# Reshaping a nanobody against a DUF2442 protein, one residue at a time

The target is a DUF2442 domain-containing protein from Bacillota: MSNIVSVKPNDDYTLLIELDNRHKIIYDMRPRLQAARFCGLADLNRFKEVKVEHEKTLVWDNLCQITIDEIINMIER

The starting binder is a nanobody of 123 residues: DVQLVESGGGLVQPGGSLRLSCAASGFTLSDYSMGWFRQAPGKEREFIGAIYEDIGLIFYAISEKGRFTISRDNSKNTLYLQMNSLRPEDTAVYYCAKLGRNSSIKDGDVDYWGQGTLVTVSS

Computed backbone of the complex, before any changes:
């Protein structure tokens, strides 16, 4: 549905996500660093290496990723 | 009693900036999702964006080139909308809103509206 155009990781562990319909999301990852899925991102250098794959997925590595659909589902449930 | 009081509106020239404030009383602002809406003359009320505290997320439906920024100051129980590079088409009454837990991106489930503050962008 929505595609990611860009992601910008910030020093405060937030992500600025731009979507192709001009919507923007600022997503604070700090609460997520307590989960096993994301705890390795407490290293800011690793956090800042985020990439977008297939216009849908924020990826740090093969085991640490989240989709835009997951993020939007948190809003819409 | 829940109250939302907007302030900071006024007349501004094109290219100018305004910061709108929404002082909340009767509830702790950080416990709820909060949003900004606007209504231009002759148009339907339009969703600008919202801050979803429980998931740590700010969503913008309209923030062309980052002109609009939503923030809050929990110590003052106040929500803000910073508007930069204002244009005549931004002329509207701006409303803050206390959102329901299941707010839709499309039209939001609003629990309480503020009274609105008028922003006029004109030379």
């Amino acid at each position: 549905m929505s595609n990611i155009v860009s992601v910008k990781p910030n020093d405060d562990y937030t992500l600025l996500i731009e979507l192709d319909n001009r919507h923007k999301i600022i997503y604070d990852m700090r609460p997520r660093l307590q989960a096993a899925r994301f705890c390795g991102l407490a290293d800011l250098n690793r956090f800042k290496e985020v990439k977008v794959e297939h216009e849908k997925t924020l990826v740090w590595d093969n085991l640490c990723q989240i989709t835009i659909d997951e993020i939007i589902n948190m809003i819409e449930r | 009693d829940v109250q939302l009081v907007e302030s900071g509106g006024g007349l501004v020239q094109p290219g100018g900036s305004l910061r709108l404030s929404c002082a909340a009383s009767g509830f702790t602002l950080s416990d709820y999702s909060m949003g900004w809406f606007r209504q231009a003359p002759g148009k339907e009320r339009e969703f600008i964006g919202a801050i979803y505290e429980d998931i740590g997320l700010i969503f913008y439906a309209i923030s062309e080139k980052g002109r609009f920024t939503i923030s809050r100051d929990n110590s003052k129980n106040t929500l803000y909308l910073q508007m930069n590079s204002l244009r005549p088409e931004d002329t509207a009454v701006y409303y803050c809103a206390k959102l329901g837990r299941n707010s839709s991106i499309k039209d939001g489930d609003v629990d309480y509206w503020g009274q609105g503050t008028l922003v006029t962008v004109s030379s």

Numbering runs sequentially along each chain and follows no antibody scheme. The site combines a target strand, H23 through D28, with nearby helical residues, including M74 and I75, and the terminal R77.

At the start, the nanobody's CDR2 loop and adjoining framework lie along that strand. Binder G56, I58 and Y60 form backbone hydrogen bonds with target D28, I26 and K24, respectively, while binder Y52, I55, L57 and I105 gather around target I75.

Each step makes one replacement in the working design, the best variant so far. All structures and binding effects here come from computation, with no experimental measurement.

## L57->I

What happens when a leucine gives way to its isomer? Binder L57, in CDR2, rests against target I25, Y27 and I75.

The variant is predicted to bind better and becomes the working design. I57 keeps target Y27 and I75 but gives up I25, and binder I105 also loses its contact with target I75. These losses don't explain the gain. Isoleucine branches close to the backbone and favors extended conformations, so it may steady the stretch that pairs with the target strand.

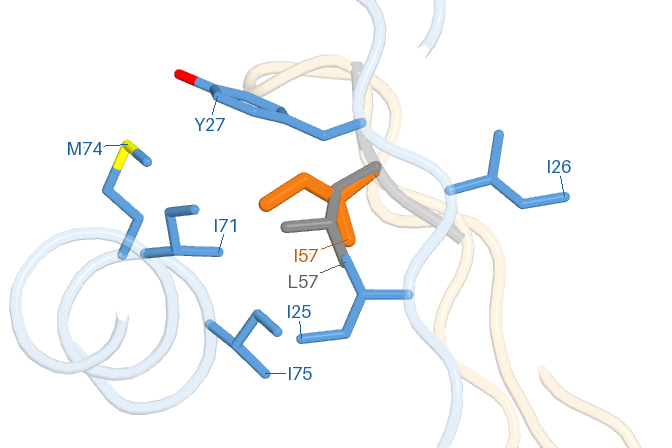
L57->I near target I25, Y27 and I75, with the old side chain in gray, the new one in orange and target residues in blue. These views use one predicted model apiece and draw its polar contacts as dashes; the text follows the consensus of the predictions, so the two can differ.

## S103->N

How does a longer polar side chain fare in CDR3? Binder S103 only grazes target I75 and R77.

This replacement is predicted to improve binding and is carried forward alongside I57. N103 makes a hydrogen bond to the backbone of target I75. The amide probably spans a gap that serine's short hydroxyl cannot.

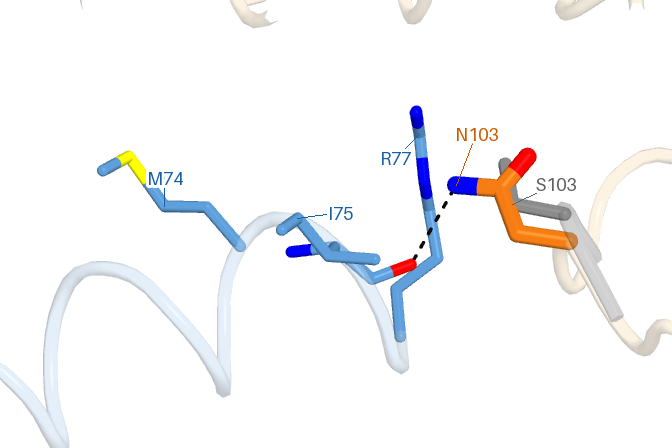
S103->N beside target M74, I75 and R77.

## G56->N

What does adding a side chain do at position 56? Binder G56, in CDR2, shares a backbone hydrogen bond with target D28.

Asparagine is predicted to be very harmful, so glycine stays. The variant has no reliable placement on the target, leaving its contacts unknown. A side chain may crowd the closely paired backbones, or the loop may need a bend that glycine adopts most easily.

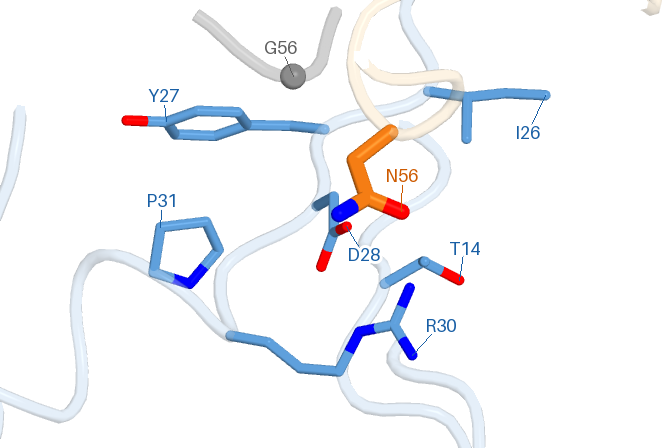
G56->N laid onto the working design's pose, near target I26, Y27 and D28.

## I58->Q

Can glutamine serve in the paired strand? Binder I58, in CDR2, bonds to target I26, backbone to backbone.

The variant is predicted to bind far worse and is dropped. Its position on the target becomes uncertain. Glutamine has the same backbone groups, so the likely loss is isoleucine's preference for a strand shape, or the nonpolar cover it gives the hydrogen bond.

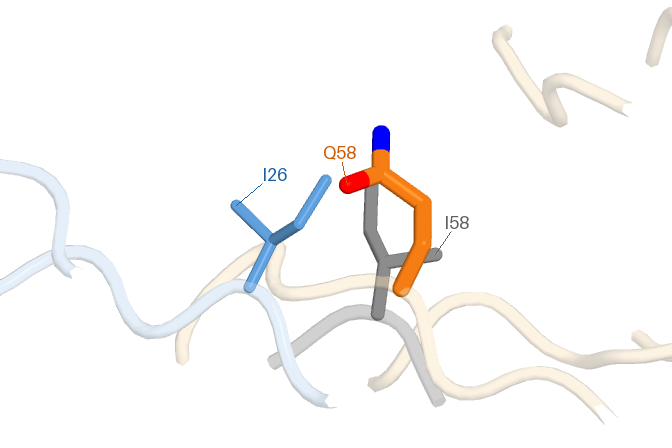
I58->Q overlaid on the working design's pose, next to target I26.

## I55->T

How does a smaller branched residue with a hydroxyl compare? Binder I55, in CDR2, nestles against target M74 and I75.

Threonine is predicted to impair binding severely, and I55 remains. No dependable bound arrangement emerges. Plausibly, the shorter side chain leaves these greasy target residues partly uncovered and offers them a polar group they have little use for.

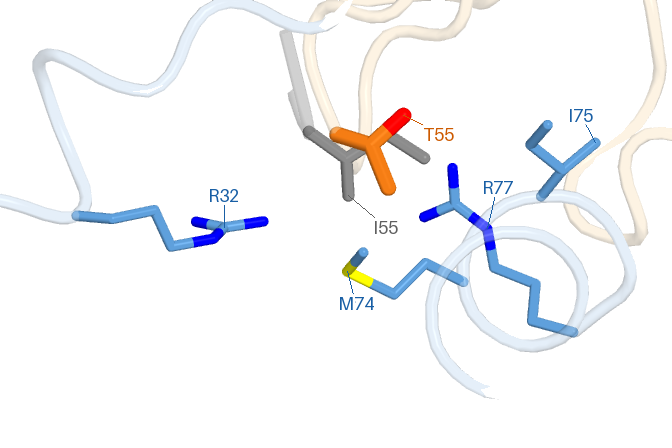
I55->T placed on the working design's pose, with target R32, M74, I75 and R77.

## D54->Y

What comes of trading a charge for an aromatic ring? Binder D54, in CDR2, forms a salt bridge with target R77 in the working design.

The prediction is much worse binding, so the replacement is set aside. The complex cannot be modelled with confidence. Tyrosine removes the negative charge that complements arginine, and its bulk may also be hard to accommodate.

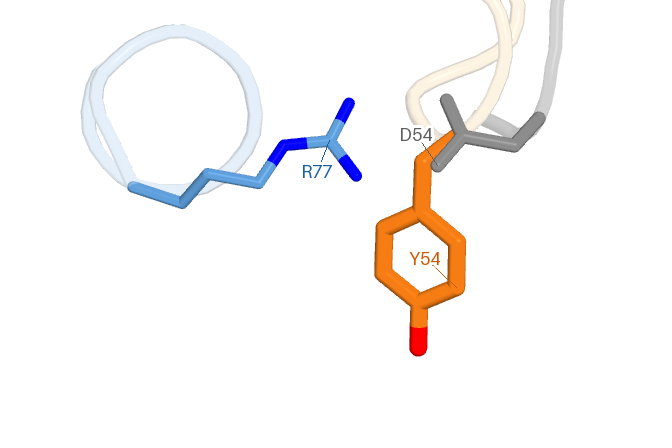
D54->Y superimposed on the working design's pose, beside target R77.

## Y52->R

Does arginine suit a tyrosine's place? Binder Y52, in CDR2, leans on target I75.

This step is predicted to be very harmful, and the working design keeps Y52. There is no trustworthy pose to inspect. A flexible, charged side chain is probably a poor substitute for a ring against isoleucine, and nearby target R77 could repel it.

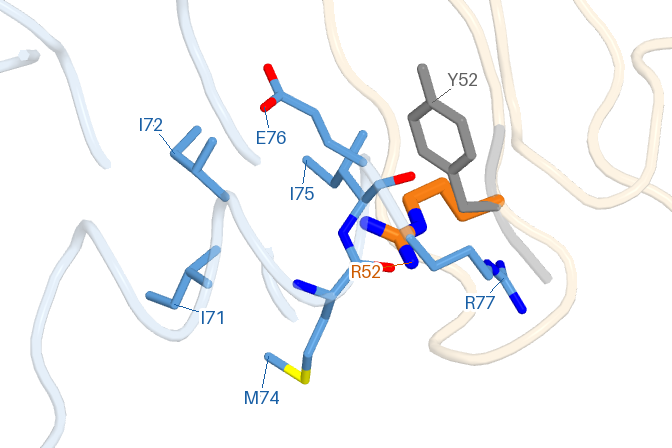
Y52->R laid onto the working design's pose, near target I71, M74, I75 and R77.

## D54->S

What about a small, neutral residue at position 54? Here serine replaces the binder aspartate that pairs with target R77.

The variant is predicted to bind worse, though the drop is smaller than with tyrosine, and D54 stays. S54 still reaches target R77, now through a hydrogen bond. Together, the two replacements suggest that a compact polar group preserves part of the interaction, while a negative charge serves best.

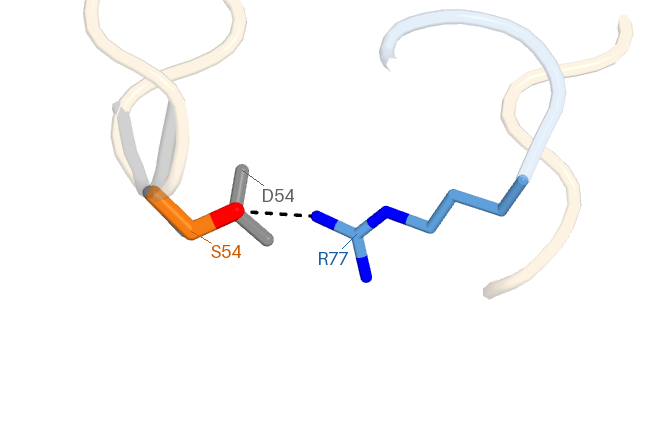
D54->S next to target R77.

## G56->S

Is there room for serine at position 56? It is a smaller addition than asparagine to binder G56, the backbone partner of target D28.

Serine, too, is predicted to impair binding greatly and is not kept. Again the nanobody has no well-defined placement. This suggests that even a small side chain disturbs the fit or the shape of the loop.

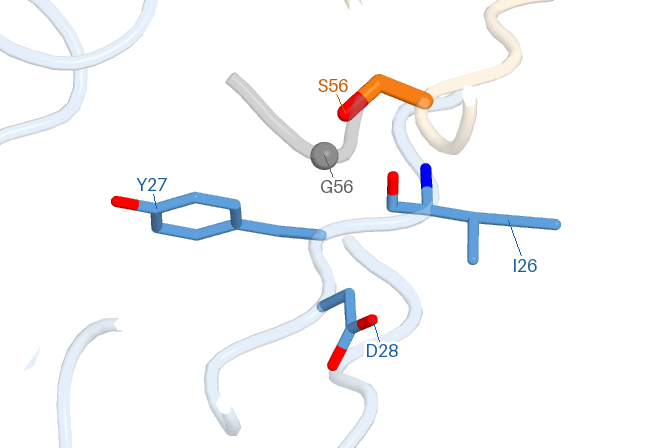
G56->S overlaid on the working design's pose, with target I26, Y27 and D28.

## G56->R

What does a positive charge do beside an acidic residue? Binder G56 meets target D28 through the backbone, whereas arginine could in principle also reach its carboxylate.

Far worse binding is predicted, and glycine is retained. No credible pose supports such a salt bridge. With asparagine, serine and arginine faring alike, the likeliest explanation is glycine's tiny size or its backbone freedom.

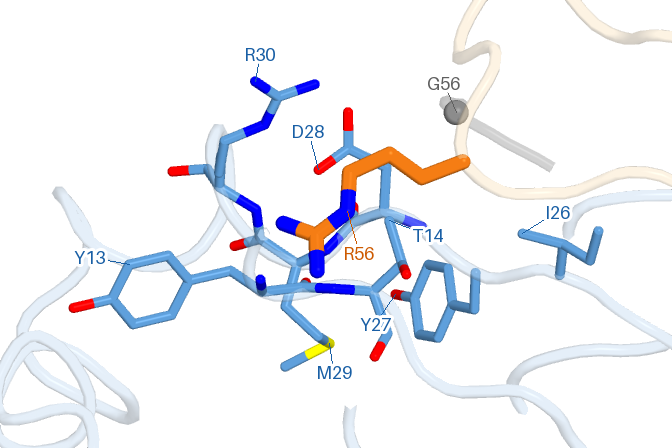
G56->R placed on the working design's pose, near target Y27, D28, M29 and R30.

## N102->S

Does side-chain length matter at position 102? Binder N102, in CDR3, brushes target I75 and R77.

The replacement is predicted to be harmless but brings no clear gain, so N102 stays. S102 makes similarly faint contact with target I75, E76 and R77. Neither side chain appears to engage the target enough to matter much.

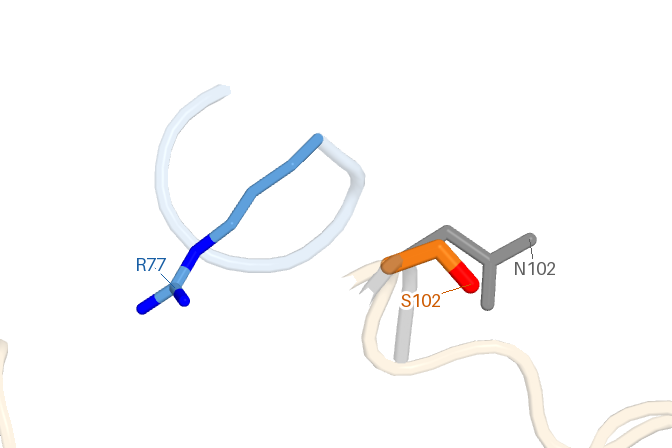
N102->S near target R77.

## S33->D

How does another acidic residue fare near the target's terminal arginine? Binder S33, in CDR1, has only glancing contact with target R77.

Aspartate is predicted to be harmful and is left out. D33 finds no stable partner on the target, and binder N103 loses its hydrogen bond to the backbone of target I75. The new charge may nudge CDR3 out of position, costing a contact elsewhere while adding none of its own.

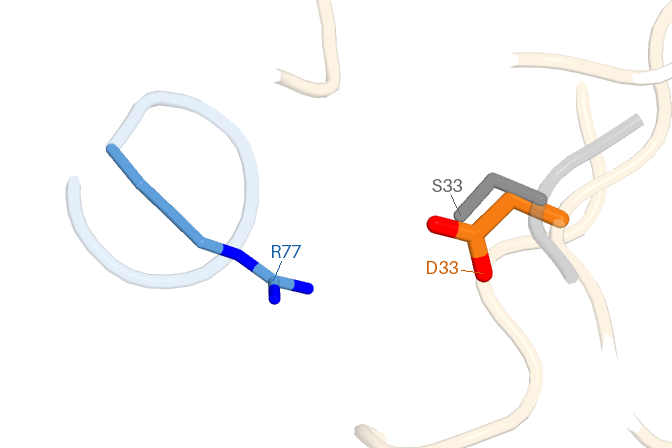
S33->D shown with target R77.

## R101->M

What follows from removing a positive charge in CDR3? Binder R101 lightly touches target R77, which is also positive.

Predicted binding is about the same, and the working design is unchanged. M101 skims target R77 much as arginine does. Any repulsion between the two arginines is probably too weak for its removal to count.

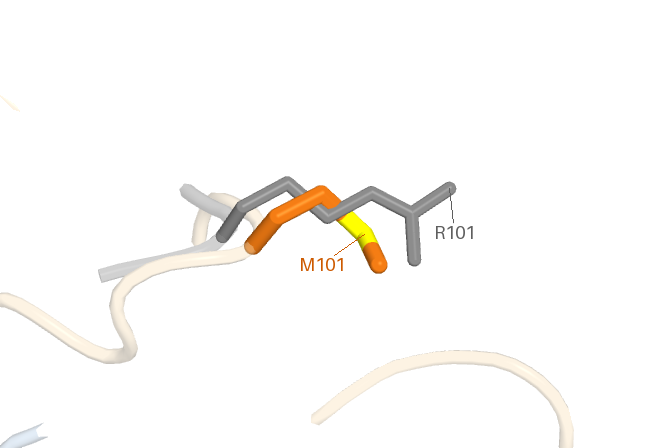
R101->M, with no target residue close enough to be drawn.

## F59->H

Can a polar ring stand in for a nonpolar one? Binder F59, in CDR2, lies against target H23, I25 and I75.

Histidine is predicted to bind about equally well, so F59 is kept. H59 rests against target H23 and hydrogen-bonds to it, but the contacts with target I25 and I75 disappear. The new polar interaction may roughly repay the lost hydrophobic contact.

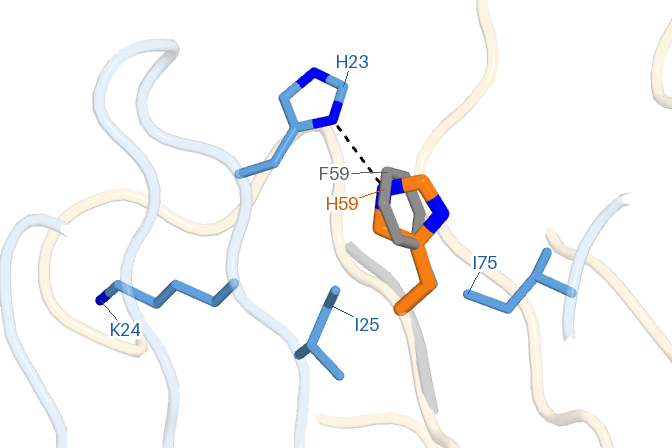
F59->H among target H23, K24, I25 and I75.

## R101->E

What if the charge at position 101 is reversed? Glutamate replaces binder R101, which sits at the fringe of target R77.

The effect on binding is predicted to be neutral, and R101 remains. E101 makes only marginal contact with target R77 and forms no salt bridge. Positive, neutral and negative side chains all fare alike, which suggests that this position is too peripheral for charge to matter.

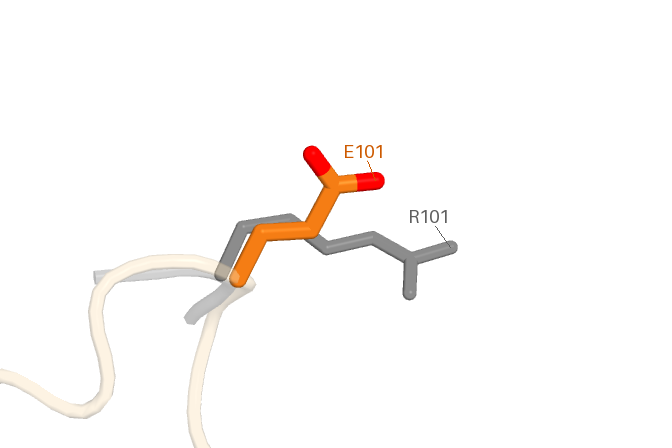
R101->E, with no target residue within drawing distance.

## N103->G

How does the design respond to glycine in this part of CDR3? Binder N103 hydrogen-bonds to the backbone of target I75.

Removing the side chain is predicted to impair binding, so N103 stays. G103 has no lasting contact with the target. Both serine and glycine trail asparagine here, which supports the idea that the amide's reach matters. Glycine may also loosen the loop.

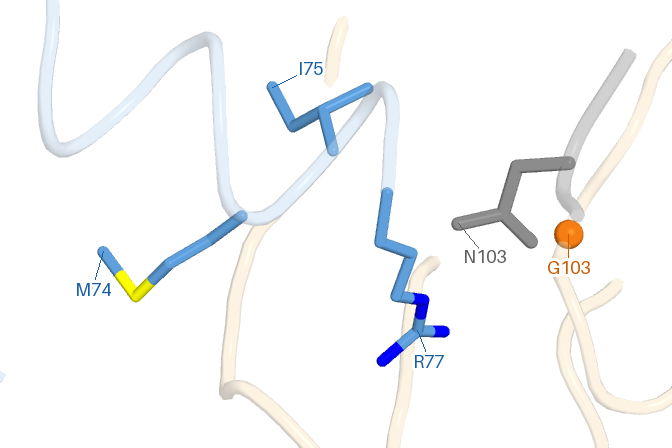
N103->G beside target M74, I75 and R77.

## The design with L57->I and S103->N

The best design of the series carries L57->I and S103->N. It is predicted to bind far better than the start, and its interface is modelled with confidence.

Its sequence is: DVQLVESGGGLVQPGGSLRLSCAASGFTLSDYSMGWFRQAPGKEREFIGAIYEDIGIIFYAISEKGRFTISRDNSKNTLYLQMNSLRPEDTAVYYCAKLGRNNSIKDGDVDYWGQGTLVTVSS

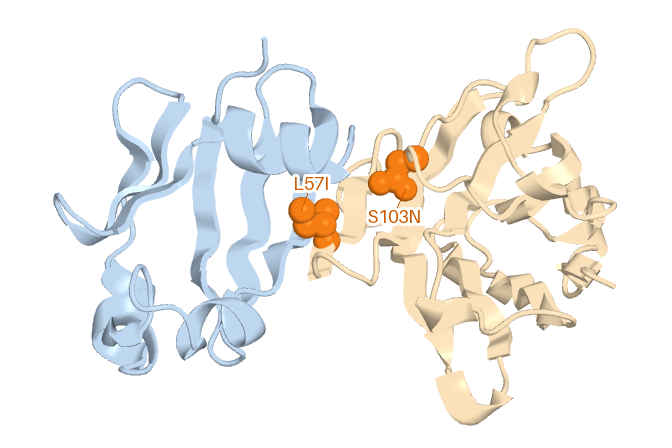
The whole final complex, with the target in pale blue, the binder in pale orange and the side chains from L57->I and S103->N as orange spheres.

## What this target wants from a binder

The predictions favor a binder that pairs with the target's strand, with binder G56, I58 and Y60 bonding to the backbones of target D28, I26 and K24. Residue identity matters even where the contact runs through the backbone: glycine is preferred at binder position 56, and branched, strand-friendly isoleucine at 57 and 58.

Around target I75, they favor hydrophobic cover from binder Y52, I55 and I57. Binder position 59 accepts either phenylalanine or histidine against target H23. Polar contacts complete the interface, with a compact acid at binder 54 facing target R77 and an asparagine at binder 103 reaching the backbone of target I75.

In the binder, the predictions argue against adding a side chain at 56, putting arginine at 52 or polar residues at 55 and 58, giving up the charge at 54, shortening 103, or placing aspartate at 33. The replacements tried at 101 and 102 make little predicted difference, and merely placing an acid near target R77 brings no expected gain.